# Fitting a helical minibinder to a nuclear transport factor 2 family protein

A phenylalanine on one of the target's strands offers its aromatic ring to the binder, amid loops bearing prolines, an isoleucine and several acidic side chains. The target is a nuclear transport factor 2 family protein from Actinomycetes, and the binder is a 73-residue minibinder that meets it with two helices.

Target sequence: MQPTNDDTVEITRVLSLLNHLMDDHEMDRLGECLTEDAFWDGTVFGFEPAIGLKAIVSVLSAEGHALAHHTTNFVISDGPGEEVHVRSKGLGLRADGSVVSVVFMDDLRHTADGWRISKHVIHVK

Starting binder sequence: MSEVQKVLAEIIETSQEIMRIADELTRKLAKIADEGDKKAHKEALEAASLLADLKQATHKIKREAEELLEALS

A model of the two together, with the target as the first chain:
Amino acid sequence: MQPTNDDTVEITRVLSLLNHLMDDHEMDRLGECLTEDAFWDGTVFGFEPAIGLKAIVSVLSAEGHALAHHTTNFVISDGPGEEVHVRSKGLGLRADGSVVSVVFMDDLRHTADGWRISKHVIHVK
Amino acid sequence: MSEVQKVLAEIIETSQEIMRIADELTRKLAKIADEGDKKAHKEALEAASLLADLKQATHKIKREAEELLEALS
């Protein structure tokens, strides 16, 4: 679906909140960013893909200590069905001082409680 | 509205319904994965991946119909 300008503001907030929750190890709050049926694909980093919020929380909680996540270069467009698509750049700061550059492919759905990520796919640039 | 425009509008509507059904199936697969063991989770994930591919292909069909309908308006 095509997003409004107000939709794009809130979608950007949800994607920023995801990064804060992960960096701060607040995985119990990921339902504020993700749908119950969300798909998460971090296989580019050797993680198993996960379907469902509970499985995603489990995978992310097992990662160990924080990466600092920064997301920029948002391109927000018409997504499949009732969803909006977002292509963005991700910059991951590792504890050893190294940096990882990725591309995020996200789909978001408007729920009764606001916008939530239904699909999160990580690609290496 | 011409007959071609009516057919394109029907293609758009049908594509939306297919994608809605795909989302319903994905929600069911997420529940199966949550309630099942590791094997059930893996199978649900593979099925959801196929639904994502179907949904993307259907979205492409809808976009092409919308472009044609816009060009005719």

Every structure here, and every rise, fall or tie in rank, is computed rather than measured. Each mutant is made from the baseline, the best design so far, and compared with it. Substitutions are always in the binder.

## Both helices, across the site

Mutant 1. The binder's Asp23 lies near the like-charged target Glu83, while its His41 rests on target Ile51. What follows from changing aspartate 23 to threonine and histidine 41 to isoleucine?

Result: The mutant ranks far lower, and the starting design remains the baseline. No reliable placement on the target is predicted, so there are no new contacts to interpret, and either substitution could be responsible.

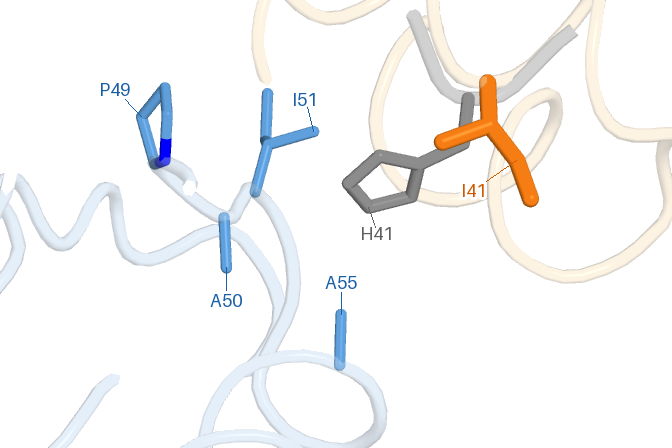
Histidine 41 to isoleucine, overlaid on the earlier design's pose, with the old side chain gray, the new one orange and target Pro49, Ala50, Ile51 and Ala55 blue. In every panel, a dashed line is a polar contact in that particular model; only those that persist from model to model count as bonds in the text.

Mutant 2. On helix 2, Ala52 just reaches target Lys119, and Arg63 forms a salt bridge with target Asp78. How does the design fare with alanine 52 to histidine and arginine 63 to asparagine?

Result: It ranks far higher and becomes the baseline. His52 packs against target Phe39 and Lys119, while Asn63 hydrogen-bonds to Asp78. The histidine ring plausibly fills space that a methyl group leaves empty, although the two substitutions cannot be credited separately.

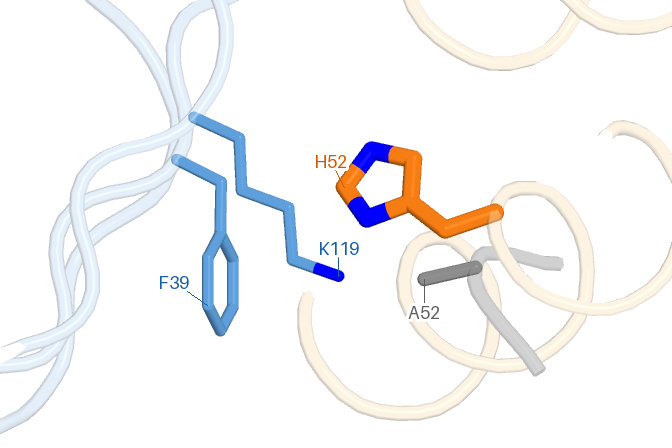
Alanine 52 to histidine, with target Phe39 and Lys119.

## Helix 1 at the acidic loop

Mutant 3. The binder's Thr26 lies against target Asp37. What is the effect of threonine 26 to isoleucine?

Result: This mutant ranks higher, and Ile26 is carried forward. It still touches Asp37, perhaps covering more of the loop with its larger nonpolar side chain. Elsewhere, binder His41, Ser49 and His59 gain packing against target Ala55, Phe39 and Asp78 respectively, while hydrogen bonds from His59 to the target's Gly79 backbone and from Asn63 to Asp78 disappear. The benefit may therefore involve a small resettling of the binder.

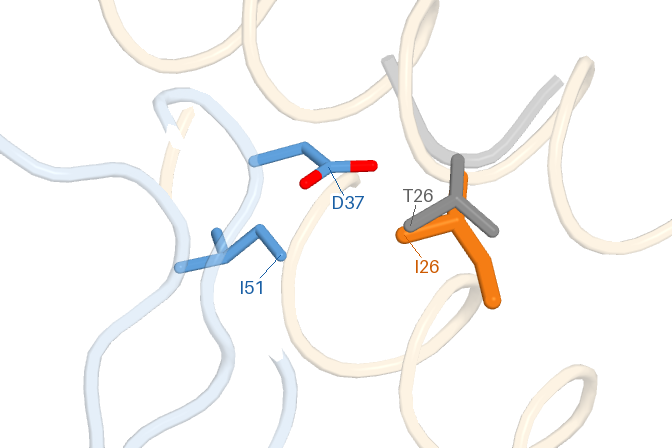
Threonine 26 to isoleucine, with target Asp37 and Ile51.

Mutant 4. A turn further along, Ala30 touches target Asp37 and Ile51. Where does alanine 30 to glutamine rank?

Result: About level with the baseline, so alanine stays. Gln30 keeps those neighbors and reaches target Glu36, while binder His41 loses target Ala55. There seems to be room for a longer side chain, but little reward.

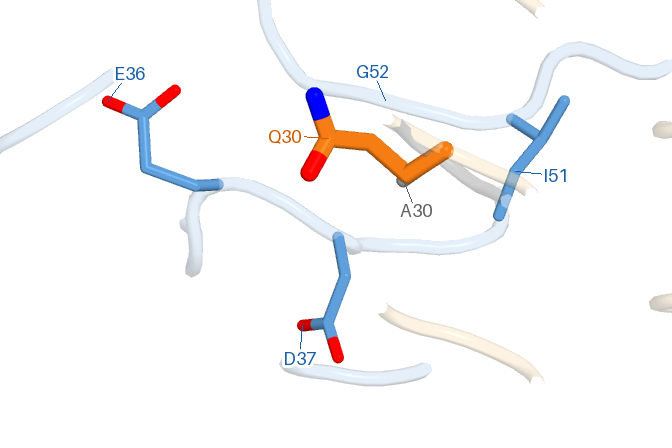
Alanine 30 to glutamine, with target Glu36, Asp37, Ile51 and Gly52.

## The hydrophobic patch and its charged borders

Mutant 5. The binder's Leu45 covers a hydrophobic patch formed by target Phe39, Pro49, Ala50 and Ile51, and its Lys62 grazes target Asp78. What happens with leucine 45 to proline and lysine 62 to glutamate?

Result: The rank hardly moves, and neither substitution is kept. Pro45 holds the patch except for Phe39, which binder Ala48 picks up, and Glu62 makes no lasting contact. Proline usually strains a helix, so the tie is surprising; the new Ala48 contact may compensate in part.

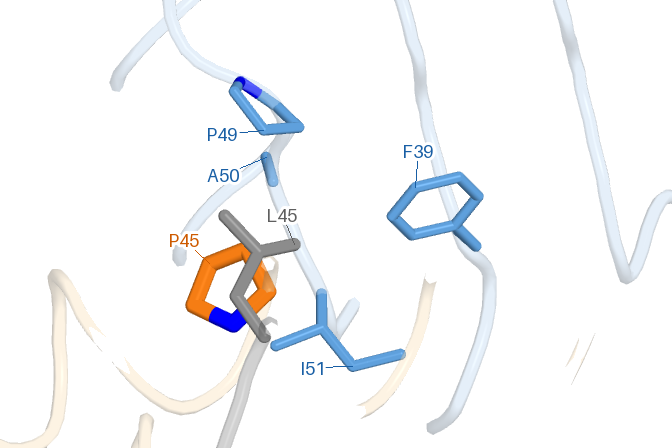
Leucine 45 to proline, with target Phe39, Pro49, Ala50 and Ile51.

Mutant 6. In the baseline, Asp23 forms a salt bridge with target Arg109 while remaining near Glu83, and binder Ala44 brushes target Ile51. How do aspartate 23 to glutamine and alanine 44 to tyrosine compare?

Result: The pair ranks lower and is dropped. Gln23 hydrogen-bonds to target Asp37, Tyr44 still only skims Ile51, and binder Ile26 and His41 lose their respective contacts with target Asp37 and Ala55. Losing the salt bridge may cost more than relieving the repulsion saves, though the tyrosine could also contribute.

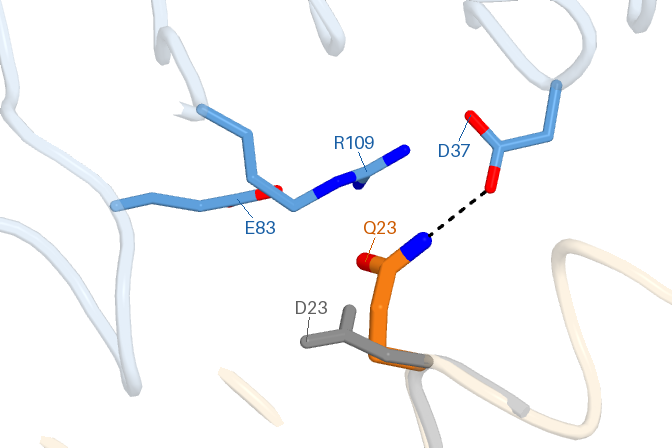
Aspartate 23 to glutamine, with target Asp37, Glu83 and Arg109.

Mutant 7. The binder's Leu45 spans the hydrophobic patch, and its Ala48 touches target Ile51. What comes of leucine 45 to phenylalanine together with alanine 48 to isoleucine?

Result: The mutant ranks about the same, and the baseline stands. Phe45 covers the patch and reaches target Asp41, while Ile48 meets target Phe39 and Ile51. Contacts shift elsewhere, with binder Ile26 leaving target Asp37 and Ala30 leaving Ile51, so the added bulk may simply trade some contacts for others.

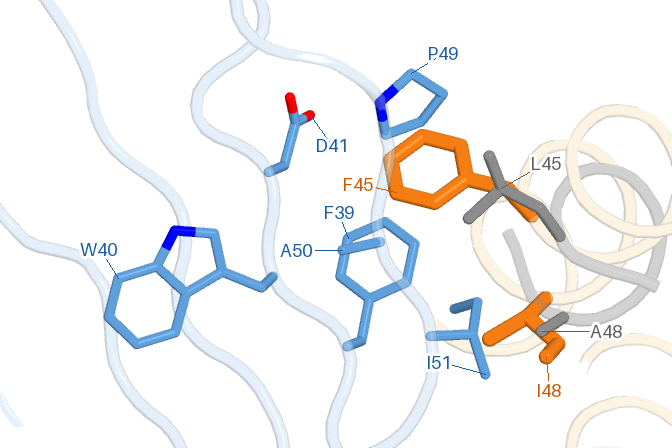
Leucine 45 to phenylalanine and alanine 48 to isoleucine, with target Phe39 to Asp41 and Pro49 to Ile51.

Mutant 8. The binder's Asp34 packs against target Lys54 and forms a salt bridge with it. How does aspartate 34 to glutamate fare?

Result: The two designs roughly tie, and aspartate is retained. Glu34 only brushes Lys54 and loses the salt bridge, suggesting that this charge pair contributes little.

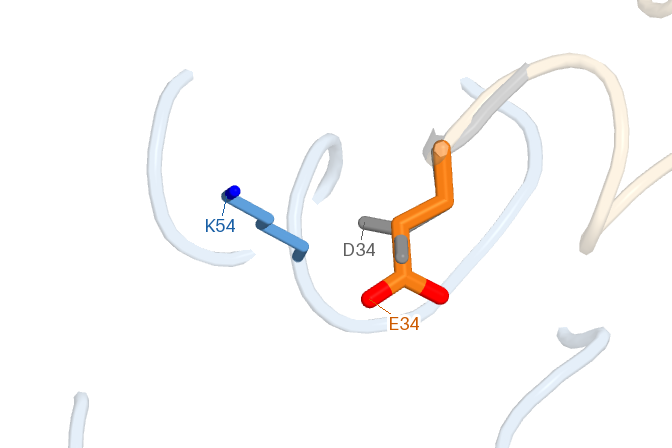
Aspartate 34 to glutamate, with target Lys54.

Mutant 9. The binder's Ala44 makes slight contact with target Ile51. Its Lys55 lies on target Pro80 and forms a salt bridge with Glu83, close to the like-charged Arg109. What do alanine 44 to leucine and lysine 55 to alanine do?

Result: Together they rank far lower, with no dependable pose, and are discarded. Alanine offers neither lysine's charge nor its long hydrocarbon stem, a plausible cause. However, both mutants that enlarge position 44 rank lower, so Leu44 cannot be ruled out.

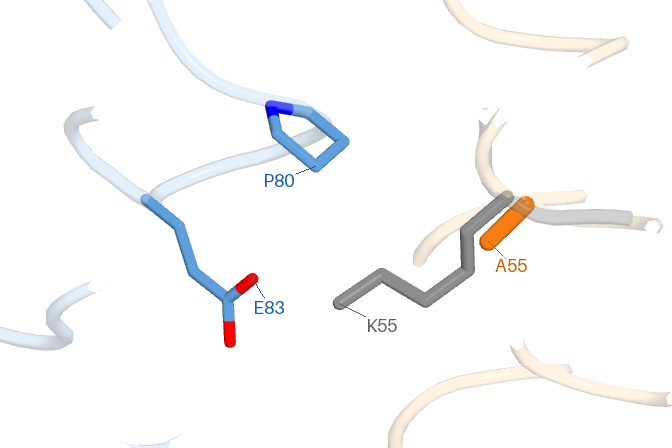
Lysine 55 to alanine, overlaid on the earlier design's pose, with target Pro80 and Glu83.

## Around the target's Phe39 and Pro80

Mutant 10. The binder's Ser49 sits against the ring of target Phe39. What does serine 49 to isoleucine bring?

Result: The rank is essentially unchanged, so serine stays. Ile49 touches the same ring, and binder His41 loses target Ala55. The larger nonpolar side chain finds no additional partner, which may explain the tie.

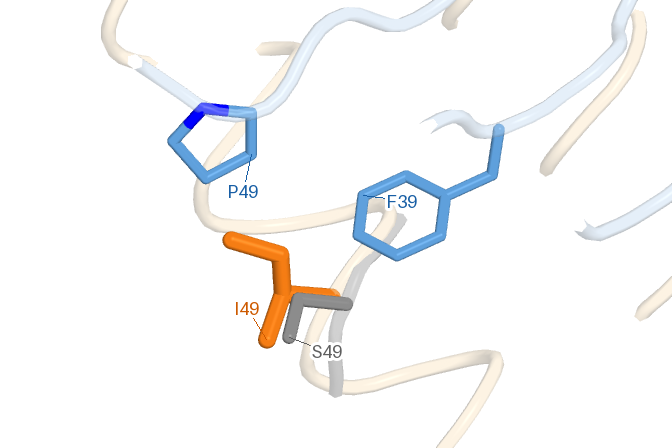
Serine 49 to isoleucine, with target Phe39 and Pro49.

Mutant 11. At the same contact with target Phe39, what about serine 49 to alanine?

Result: This too ranks alongside the baseline and is not adopted. Ala49 still meets the ring. With serine, isoleucine and alanine performing alike, neither the hydroxyl nor extra bulk appears important here.

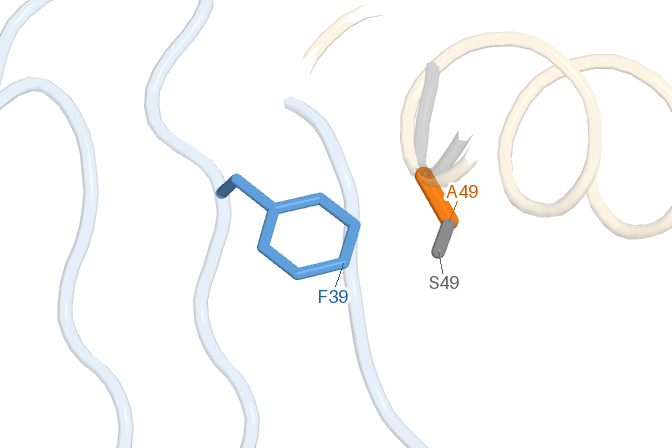
Serine 49 to alanine, with target Phe39.

Mutant 12. The binder's Met19 lies across target Pro80 and Gly81, and its Ala48 contacts target Ile51. Where do methionine 19 to aspartate and alanine 48 to phenylalanine leave the design?

Result: It ranks far lower, and both are rejected. Asp19 keeps only Gly81. Phe48 touches target Phe39 and Ile51, but binder Ser49 and His52 lose Phe39, even as His52 gains a hydrogen bond to target Lys119. The new ring may crowd out its neighbors, and a carboxylate probably suits Pro80 and its acidic surroundings poorly. Either effect could dominate.

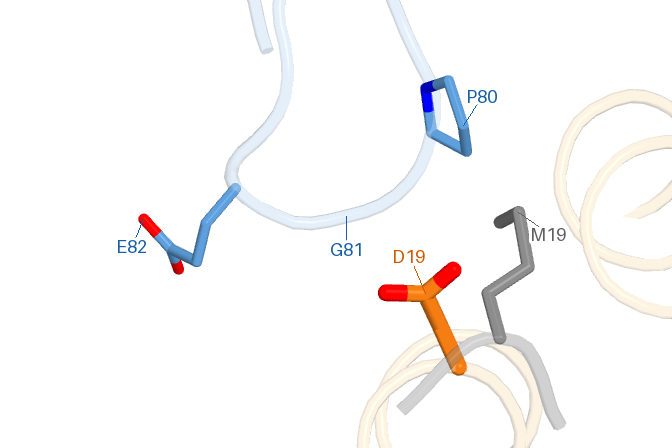
Methionine 19 to aspartate, with target Pro80, Gly81 and Glu82.

Mutant 13. The binder's Leu45 still rests on target Phe39, Pro49, Ala50 and Ile51. What is the effect of leucine 45 to tyrosine?

Result: The mutant ranks higher and is the new baseline. Tyr45 touches the same residues, while binder His41 gains target Ala50 and binder Ala48 gains Phe39. The flat ring may seat this stretch of helix more snugly. Aromaticity alone is an uncertain explanation, since phenylalanine brings no gain when paired with Ile48.

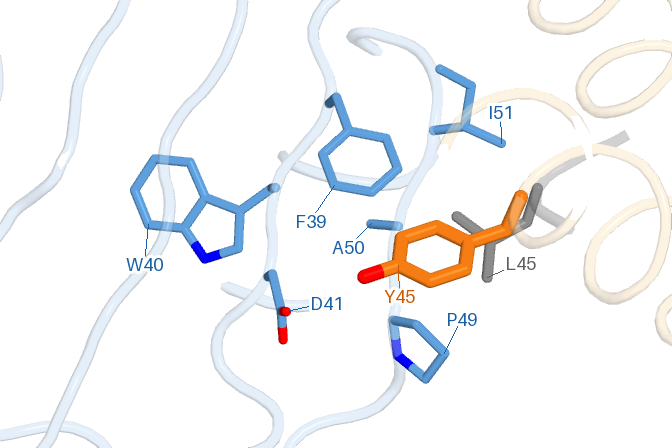
Leucine 45 to tyrosine, with target Phe39 to Asp41 and Pro49 to Ile51.

## Along the target from Pro49 to Lys54

Mutant 14. The binder's Asp34 retains its packing and salt bridge with target Lys54. How does aspartate 34 to glutamine compare?

Result: It ranks about equally, leaving the baseline as it is. Gln34 lies against Lys54 without pairing charges. As with glutamate, the salt bridge seems dispensable, as is common where water competes for charged groups.

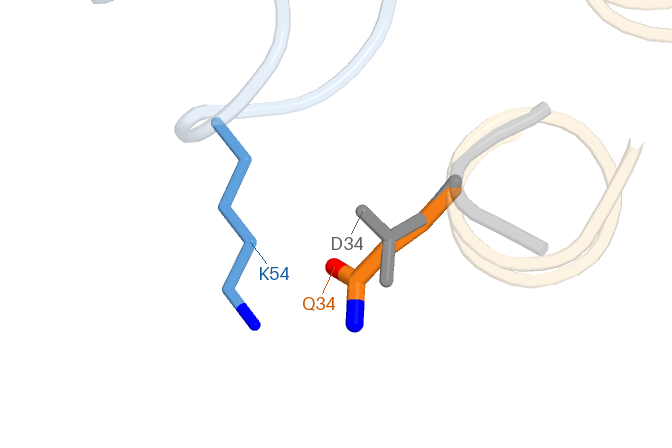
Aspartate 34 to glutamine, with target Lys54.

Mutant 15. The binder's Tyr45 occupies the hydrophobic patch, and its Gln56 grazes target Pro80. What follows from tyrosine 45 to phenylalanine and glutamine 56 to glutamate?

Result: The rank holds steady, and neither is carried forward. Phe45 keeps the patch and adds target Asp41, while Glu56 has no stable partner on the target. The tyrosine hydroxyl looks unnecessary, unless the glutamate masks its loss.

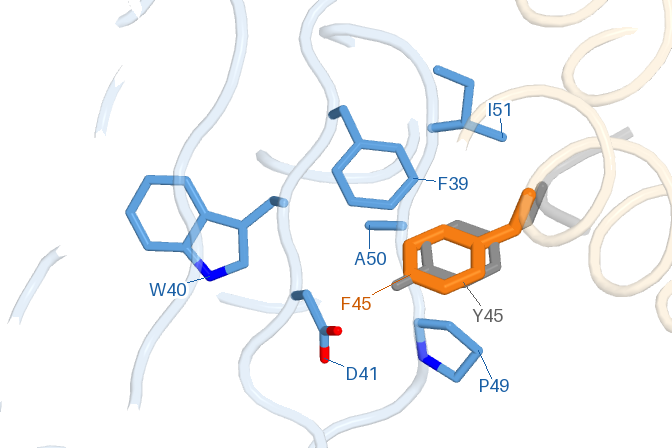
Tyrosine 45 to phenylalanine, with target Phe39 to Asp41 and Pro49 to Ile51.

## The contact face of helix 1

Mutant 16. The binder's Ala30 sits against target Asp37 and Ile51. What happens with alanine 30 to valine?

Result: The mutant ranks neither clearly higher nor lower, so alanine remains. Val30 adds target Gly52, but binder Ile26 leaves Asp37, binder His41 leaves target Ala50, and the Asp34 salt bridge opens. As with glutamine here, gains and losses appear to cancel.

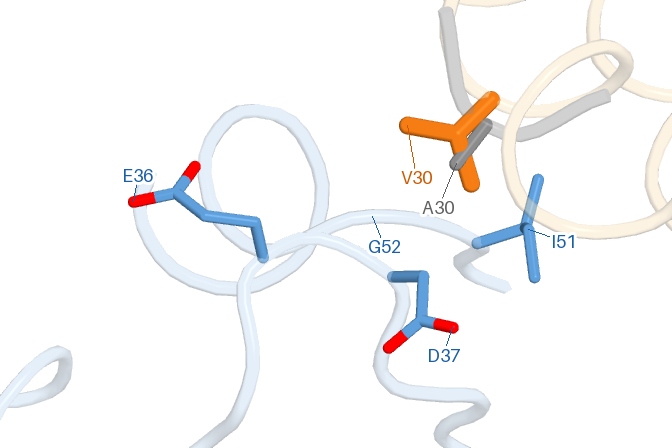
Alanine 30 to valine, with target Glu36, Asp37, Ile51 and Gly52.

Mutant 17. The binder's Arg27 leans on target Asp37, near the positive charge of target Arg109. Where does arginine 27 to tyrosine rank?

Result: On a par with the baseline, which is kept. Tyr27 preserves the Asp37 contact without the like-charge pairing, while binder Asp34 loses its salt bridge. Packing may matter more than charge at position 27.

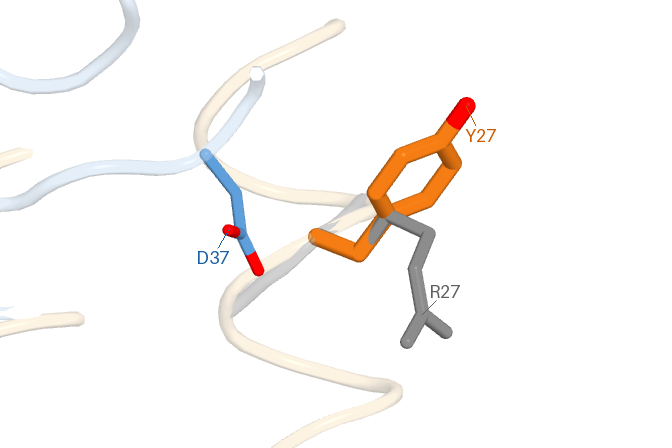
Arginine 27 to tyrosine, with target Asp37.

Mutant 18. The binder's Met19 covers target Pro80 and Gly81. How does methionine 19 to isoleucine fare?

Result: The rank is much the same, and methionine stays. Ile19 keeps Pro80 but not Gly81, and binder His59 gains a hydrogen bond to the target's Gly79 backbone. Set beside the aspartate mutant, this hints that nonpolar contact with Pro80 is the useful part, though that mutant also carries Phe48.

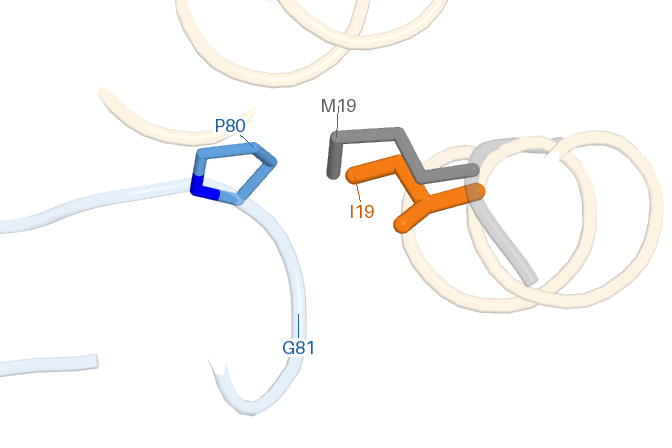
Methionine 19 to isoleucine, with target Pro80 and Gly81.

## The interface as a whole

The best design is mutant 13, which ranks far higher than the start and has a confidently predicted interface. It combines threonine 26 to isoleucine, leucine 45 to tyrosine, alanine 52 to histidine and arginine 63 to asparagine.

Final binder sequence: MSEVQKVLAEIIETSQEIMRIADELIRKLAKIADEGDKKAHKEAYEAASLLHDLKQATHKIKNEAEELLEALS

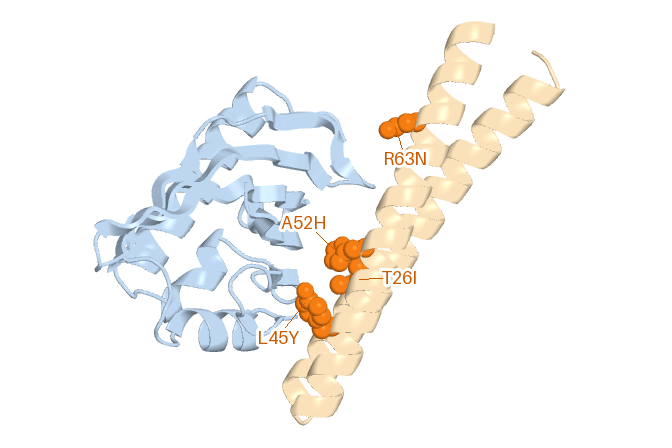
The final complex, with the target pale blue, the binder pale orange and the side chains that differ from the start as orange spheres.

The predictions favor a binder whose helix 2 covers the target's Phe39 and Pro49 to Ile51. That means tyrosine at position 45, or possibly phenylalanine, with His41 against target Ile51 and His52 against target Phe39 and Lys119; His52 is supported only in combination with Asn63. On helix 1, they favor isoleucine over threonine at 26, beside target Asp37.

Around the target's Pro80, the higher-ranking designs keep a nonpolar residue at binder position 19, along with His59 and Lys55. They also keep the salt bridges from binder Lys55 and Asp23 to target Glu83 and Arg109 respectively. Binder positions 27, 30, 34 and 49 accept the alternatives tried without benefit.

The predictions disfavor mutants that remove the binder's Asp23, His41 or Lys55, enlarge Ala44, or place aspartate at 19 or phenylalanine at 48. Each of these warnings comes from a paired substitution, so it marks a risk to avoid without establishing an individual cause.